A phenylalanine stands out in this binding site, set on a strand of the target and surrounded by side chains from the binder's strands, a loop and a helix. The target is a Streptomyces protein containing a JetD domain of the Wadjet anti-phage system, possibly shown here as a single domain. The partner is a 72-residue minibinder. All structures and changes in binding come from computation, not experiment.

Target sequence: MHNLLKAAPGPIGYIAFGSGRAFEASVENIADLPGIHRIVYYGDLDAEGIAIPARASINGVQHGLPPIEPATGLYRLLLAREPNAGDIIANDRAHSLTAWLPEELRQAAHVLLTKGQRIAQEATNRNELSVDPNWRW

Starting binder: MNLFSFHRDLHILGADAVKNLSESETREFVLDFSRAFVRGNGVDPEKYDFKIEKPREVDGILLYDVEIREKQ

Folding the sequences together gives this model.
Amino acid sequence: MHNLLKAAPGPIGYIAFGSGRAFEASVENIADLPGIHRIVYYGDLDAEGIAIPARASINGVQHGLPPIEPATGLYRLLLAREPNAGDIIANDRAHSLTAWLPEELRQAAHVLLTKGQRIAQEATNRNELSVDPNWRW
Amino acid sequence: MNLFSFHRDLHILGADAVKNLSESETREFVLDFSRAFVRGNGVDPEKYDFKIEKPREVDGILLYDVEIREKQ
Repeated sequence: MHNLLKAAPGPIGYIAFGSGRAFEASVENIADLPGIHRIVYYGDLDAEGIAIPARASINGVQHGLPPIEPATGLYRLLLAREPNAGDIIANDRAHSLTAWLPEELRQAAHVLLTKGQRIAQEATNRNELSVDPNWRW
Repeated sequence: MNLFSFHRDLHILGADAVKNLSESETREFVLDFSRAFVRGNGVDPEKYDFKIEKPREVDGILLYDVEIREKQ
């Protein structure tokens, strides 16, 4: 999407659905898409769900892509949902993992991971996207 | 005035966001997402037509190209 959006930079252009692992494996082919200015990622709040985009970002930069940014608004909404049981993540690893998340969300995500909890991305649904503009990037 | 430029974001959502949706339901999700995005940027989505291209698959990633045009 283009300069038609006057309120903010980075209009909608590509919307992709896939596992973070599929994206990580495909970063070279994604680099061939024309006109990518910015990459925004939204996935599960658990150790793997955070590690994948962080690794893919490093690989993508080596292939000329912009760094992968977390979808701050979507993650903010996700952190407000009820967590489920997950793996207990050691303190040092939780610090390392959450460094990729937006600074404002790191402490809450750290607590989530060290308490052995997770939140699957689908906990945020279409209704929340419709009514809360804070999820936008 | 230049109304179009080729500046694009790539928004990656996990496969689970659409895992239980048909193709037509996924296209509706993409439309809803696009309308909500422009509204959040202060643009009235009712003033635009949204063109959602036929999706592509790239190494297991389902990819939609979304374009908007001002209504006549």

That phenylalanine is target F17. Binder strands 1 and 4 pair with target strands through backbone hydrogen bonds, while binder helix 1 reaches target F17, R126, L129 and W135. Each trial makes one or more replacements in the best design so far and is compared with it.

What does R8Q, in binder strand 1, do?

Result: Predicted affinity is about unchanged, and the starting design stays. R8 lies against target G13, Y14 and G35 and makes backbone hydrogen bonds with G35 and H37, whereas Q8 holds no lasting contact. Gains elsewhere, including a salt bridge from binder E28 to target R126, may offset the loss.

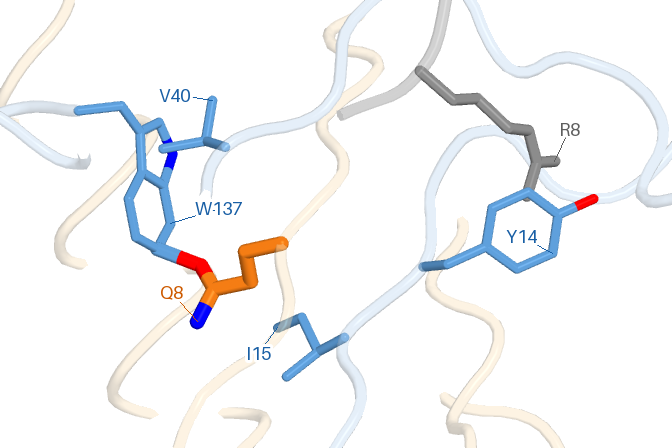
R8Q with target Y14, I15, V40 and W137, the old binder overlaid on the new pose; in close-ups the old side chain is gray, the new one orange and the target blue. Throughout, dashed lines are the polar contacts of just the one model drawn; the discussion ignores those that don't recur across predictions.

What happens with H11L in strand 1 and the loop replacements A15P and D59N?

Result: The design ranks about the same and is not kept. L11 preserves the backbone bonds to target Y14 and A16 and adds nonpolar contact with V40. P15 touches target G18, S19 and G20 but, lacking an amide hydrogen, gives up the backbone bond to G18. N59 trades a hydrogen bond with target N29 for one with S26. Gains and losses may cancel.

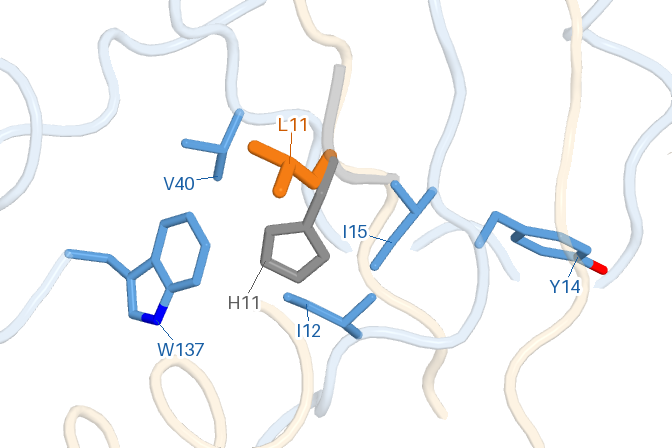
H11L beside target Y14, V40 and W137.

How do I12R and G14E in strand 1 fare with F29Y in helix 1?

Result: The predicted effect is neutral, so none is carried forward. R12 loses contact with target I39, but its long chain still lies along F23 and Y41, and it adds hydrogen bonds to G18, Y41 and Y42. E14 brings a negative charge near target D44, a possible counterweight. Y29 covers target F17, R126 and L129 just as F29 does.

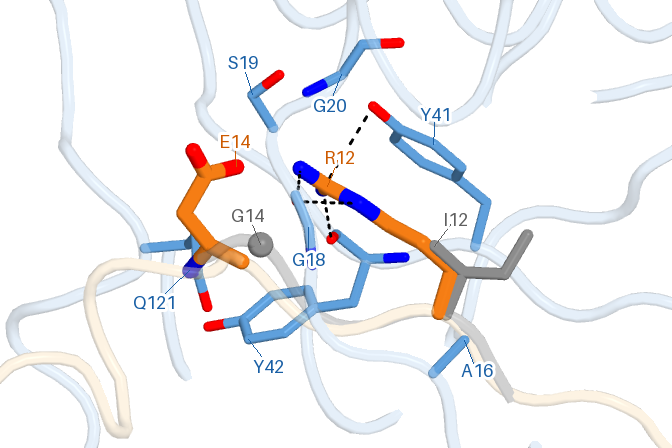
I12R and G14E near target G18, Y41, Y42 and Q121.

What about L13Q in strand 1, K19R in a loop and E67P in strand 4?

Result: Predicted affinity holds level, and the starting design remains. Q13 keeps leucine's backbone bonds to target A16 and G18 and its contacts with F17 and Y42, suggesting that this spot tolerates a neutral polar group. Position 19 stays off the interface, and P67 only grazes the target loop around P11.

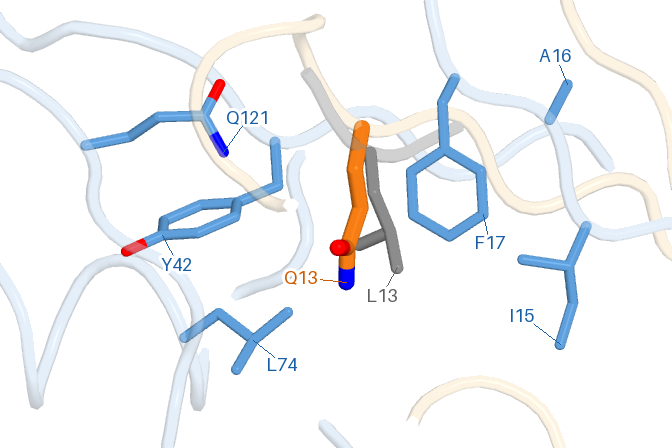
L13Q with target A16, F17 and Y42.

What does I61T do in strand 4?

Result: Predicted affinity falls, and the replacement is dropped. I61 fills a nonpolar patch made of target A16, A22 and F23. The smaller, polar threonine leaves it and hydrogen-bonds to target S19 instead. The pose shifts and strand 1 loses some backbone pairing, so the new bond appears a poor exchange for hydrophobic burial.

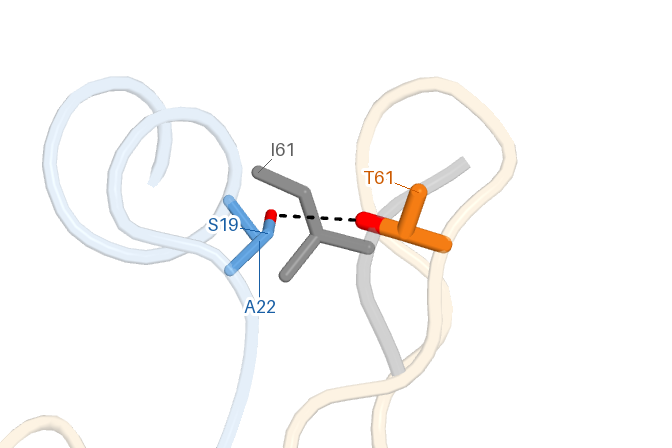
I61T near target S19 and A22, with the old binder overlaid on the new pose.

What follows from the loop replacements A15L and V18P, with F33A in helix 1?

Result: The set is predicted to destabilize the complex and is discarded. L15 keeps its backbone bond to target G18 and now touches Q121, while P18 stays against F17. A33 loses the ring's contacts with target I15 and W135, making only a backbone bond to W137, and the pose shifts. Removing that ring is a plausible cause, though it is not tested alone.

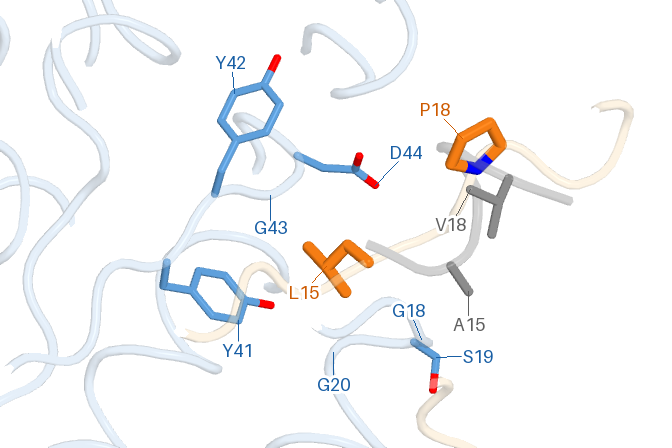
A15L and V18P near target G18, S19, Y42 and D44.

How does the binder respond to L10N in strand 1, A15G in a loop and V30A in helix 1?

Result: It ranks worse, and the starting design stands. L10 rests against target Y14 and I39 and pairs with the backbone of R38 and V40. N10 keeps none of this, G15 lets go of target G18, and A30 still meets F17 in a different pose. Polar asparagine probably suits the greasy site badly, but all three replacements could contribute.

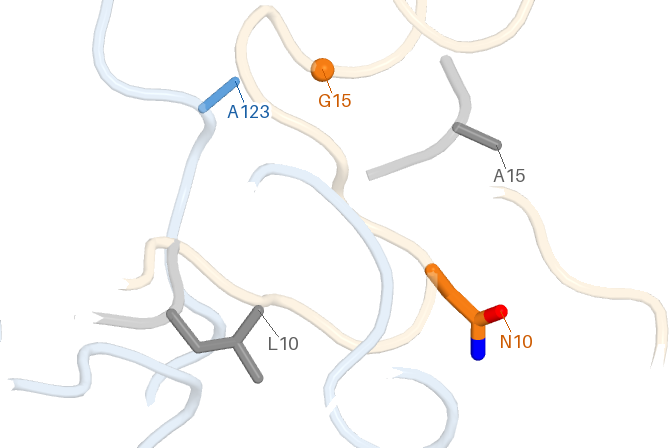
L10N and A15G with target A123, the old binder overlaid on the new pose.

What comes of L3Y and V18T in loops, plus R69M in strand 4?

Result: Predicted affinity hardly moves, and the set is left behind. Y3 picks up target L5, while M69 loses arginine's faint touch on L4. T18, similar in shape to valine, stays on target F17.

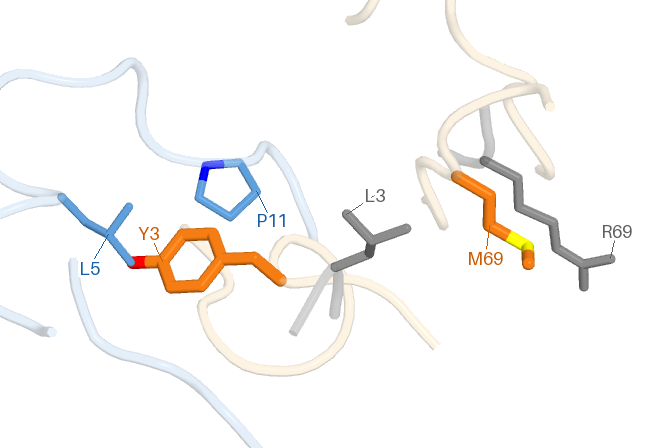
L3Y and R69M near target L5 and P11, with the old binder overlaid on the new pose.

What does F6L do in the loop before strand 1?

Result: Predicted affinity rises, and this becomes the best design so far. Both side chains merely brush target G35. Elsewhere, binder F37 gains target W135 and binder D59 loses S26. These contacts offer no clear explanation for the improvement.

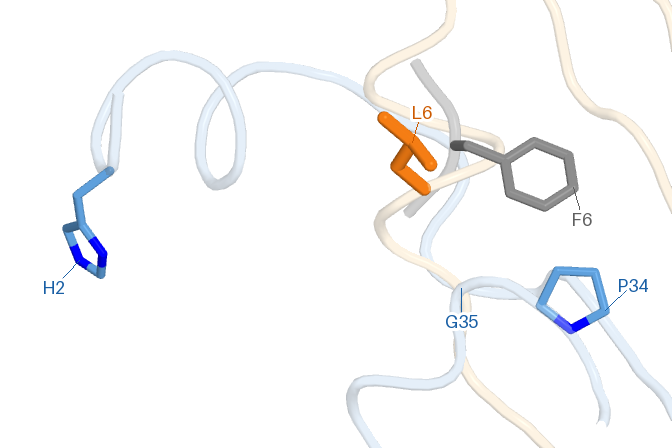
F6L beside target H2, P34 and G35.

What happens with L21V in a loop, F29K in helix 1 and Y64S in strand 4?

Result: The design ranks far worse and is set aside. No reliable pose emerges, so the new contacts are unknown. Beforehand, L21 only skims target R126, but F29 and Y64 both press on F17. Losing both rings may strip that residue of its cover, and K29 could also repel target R126.

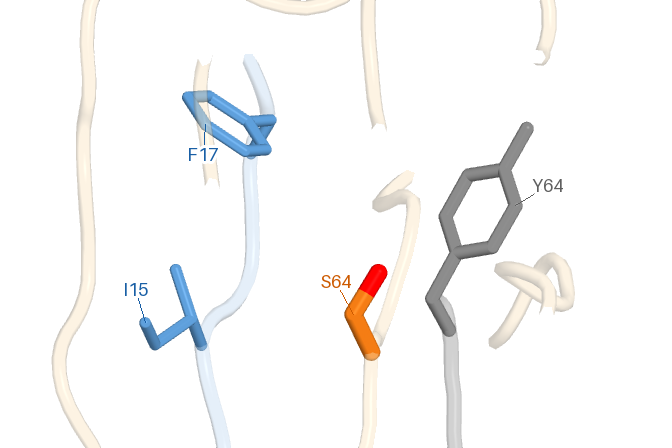
Y64S with target I15 and F17.

How do H7N in a loop, L10I in strand 1 and F37V in helix 1 fare?

Result: The predicted effect is positive, and all three are carried forward. I10 keeps its backbone pairing and extends its contacts from target Y14 and I39 to A16, I30 and I36. N7 moves from target H37 to P11 and I12. V37 retains target W135 but releases P11, I12 and W137. Isoleucine favors strands and may fit this hydrophobic site better, though its share is not isolated.

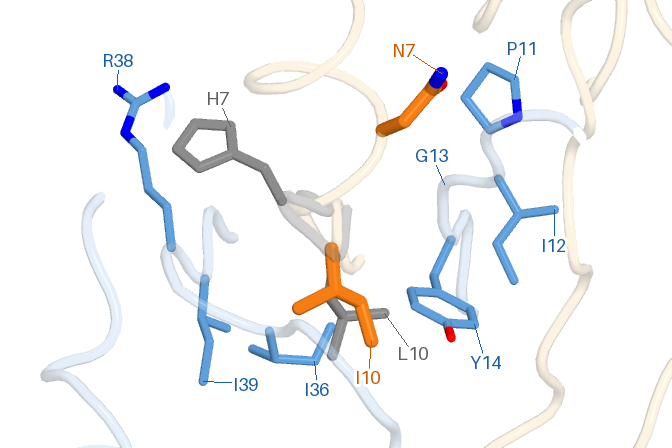
L10I and H7N among target P11, I12, Y14, I36 and I39.

What about I12W in strand 1, with D32E and S34I in helix 1?

Result: Predicted affinity falls sharply, and none is kept. W12 adds target G18 and A22 but loses I39, and binder G14 loses its backbone bond to target Y42. E32 touches target R126 without the salt bridge of D32, while I34 settles more closely on I15. The rigid tryptophan may crowd a space that flexible arginine tolerates, or the lost bridge may matter.

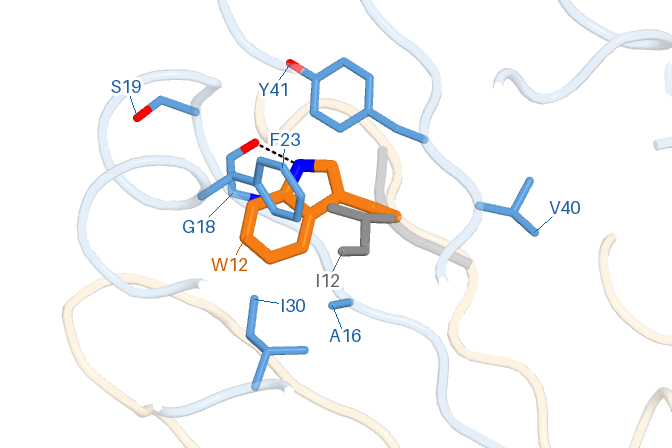
I12W among target A16, G18, F23 and Y41.

What follows from E25D and A36R in helix 1, with R56E in strand 3?

Result: Predicted affinity is much lower, so the best design so far is unchanged. Position 25 stays clear of the target, and E56 loses a faint touch on Y14 and L33. R36 keeps alanine's contacts with target L129 and W135, adding S130 and a hydrogen bond to the L129 backbone. Binder F4, N7 and I10 each lose some contact, but the size of the drop is not readily explained.

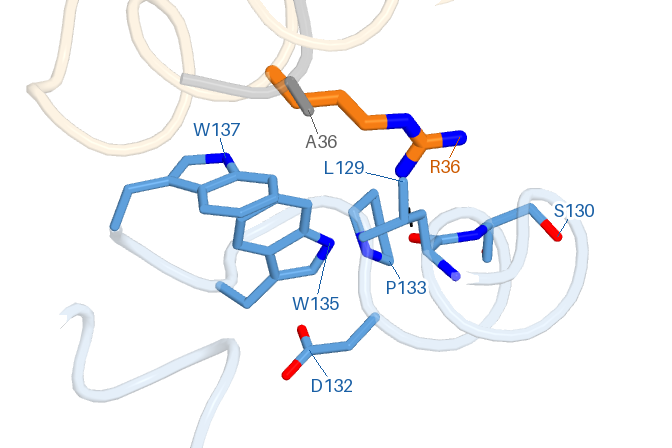
A36R beside target L129, S130 and W135.

What do F4H in a loop, L13R in strand 1 and F33L in helix 1 do?

Result: They are predicted to destabilize the complex strongly and are dropped. H4 abandons target L4, L5 and A7. L33 of the binder still reaches target I15 but no longer L74 or L129. R13 keeps leucine's contacts, although it places a charge beside target F17 and Y42. Either lost nonpolar contact or that charge could be responsible.

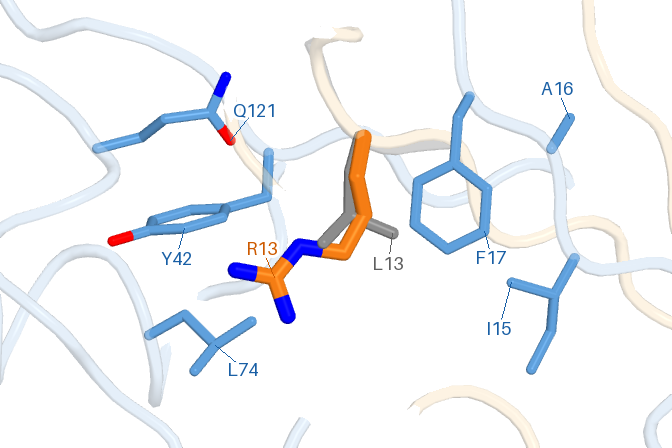
L13R with target A16, F17 and Y42.

How does the binder fare with S5D in a loop, E28Q in helix 1 and I61M in strand 4?

Result: It ranks better and becomes the best design so far. M61 keeps target F23 and I30 and adds A16, while binder R8 gains a hydrogen bond to target Y14. D5 loses a slight touch on target H37, and Q28 still only grazes R126. Flexible, nonpolar methionine may fill the patch that threonine vacates, but it is not tested alone.

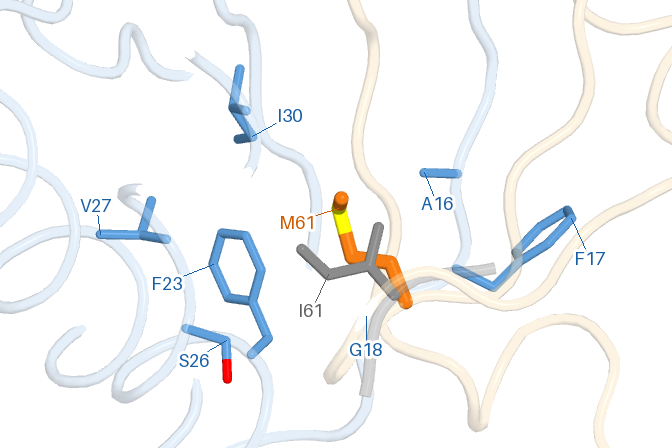
I61M among target A16, F23 and I30.

What does R8A do in strand 1?

Result: The predicted effect is negative, and arginine stays. A8 retains the backbone bonds to target G35 and H37 and touches G35, but loses contact with G13 and Y14, including the Y14 hydrogen bond. Since glutamine is neutral in the starting design, arginine's value may depend on its surroundings, or on a length that alanine lacks.

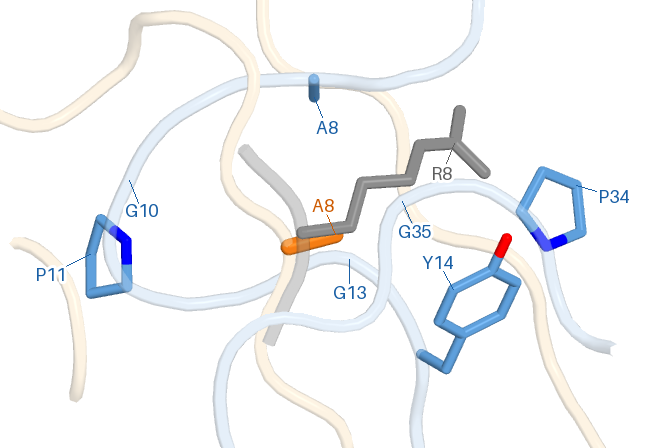
R8A near target G13, Y14 and G35, with P11 and P34 also drawn.

The overall best design carries S5D, F6L, H7N, L10I, E28Q, F37V and I61M. It ranks far better than the start, and its interface is predicted with confidence.

Final binder: MNLFDLNRDIHILGADAVKNLSESETRQFVLDFSRAVVRGNGVDPEKYDFKIEKPREVDGMLLYDVEIREKQ

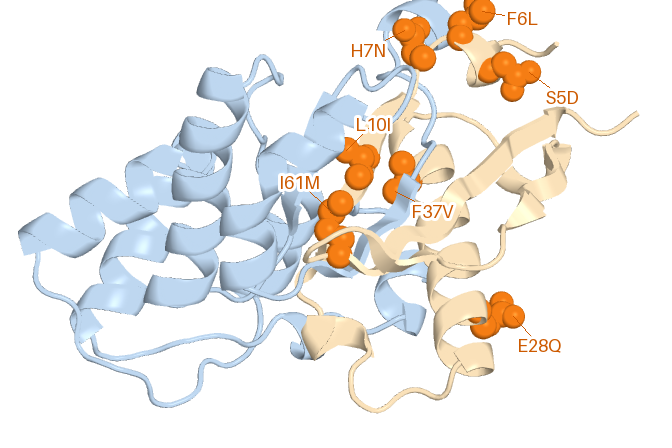
The whole final complex, with the target pale blue, the binder pale orange and side chains that differ from the start as orange spheres.

For this target, the predictions favor backbone pairing along binder positions 8 to 14 and through strand 4, backed by hydrophobic side chains. Isoleucine at 10 suits target Y14, I36 and I39, while methionine or isoleucine at 61 suits the patch around target F23. Arginine at 8 supplies a hydrogen bond to target Y14. The favored designs keep aromatic rings at 29 and 64 around target F17, phenylalanine at 33 against target I15, L74 and L129, and leucine at 6.

The clearest replacements to avoid, each predicted to hurt on its own, are threonine at 61 and alanine at 8. Evidence from grouped replacements also argues for caution with asparagine at 10, tryptophan at 12, arginine at 13 or 36, and removal of the rings at 4, 29, 33 or 64. Extra contacts alone do not ensure higher predicted affinity.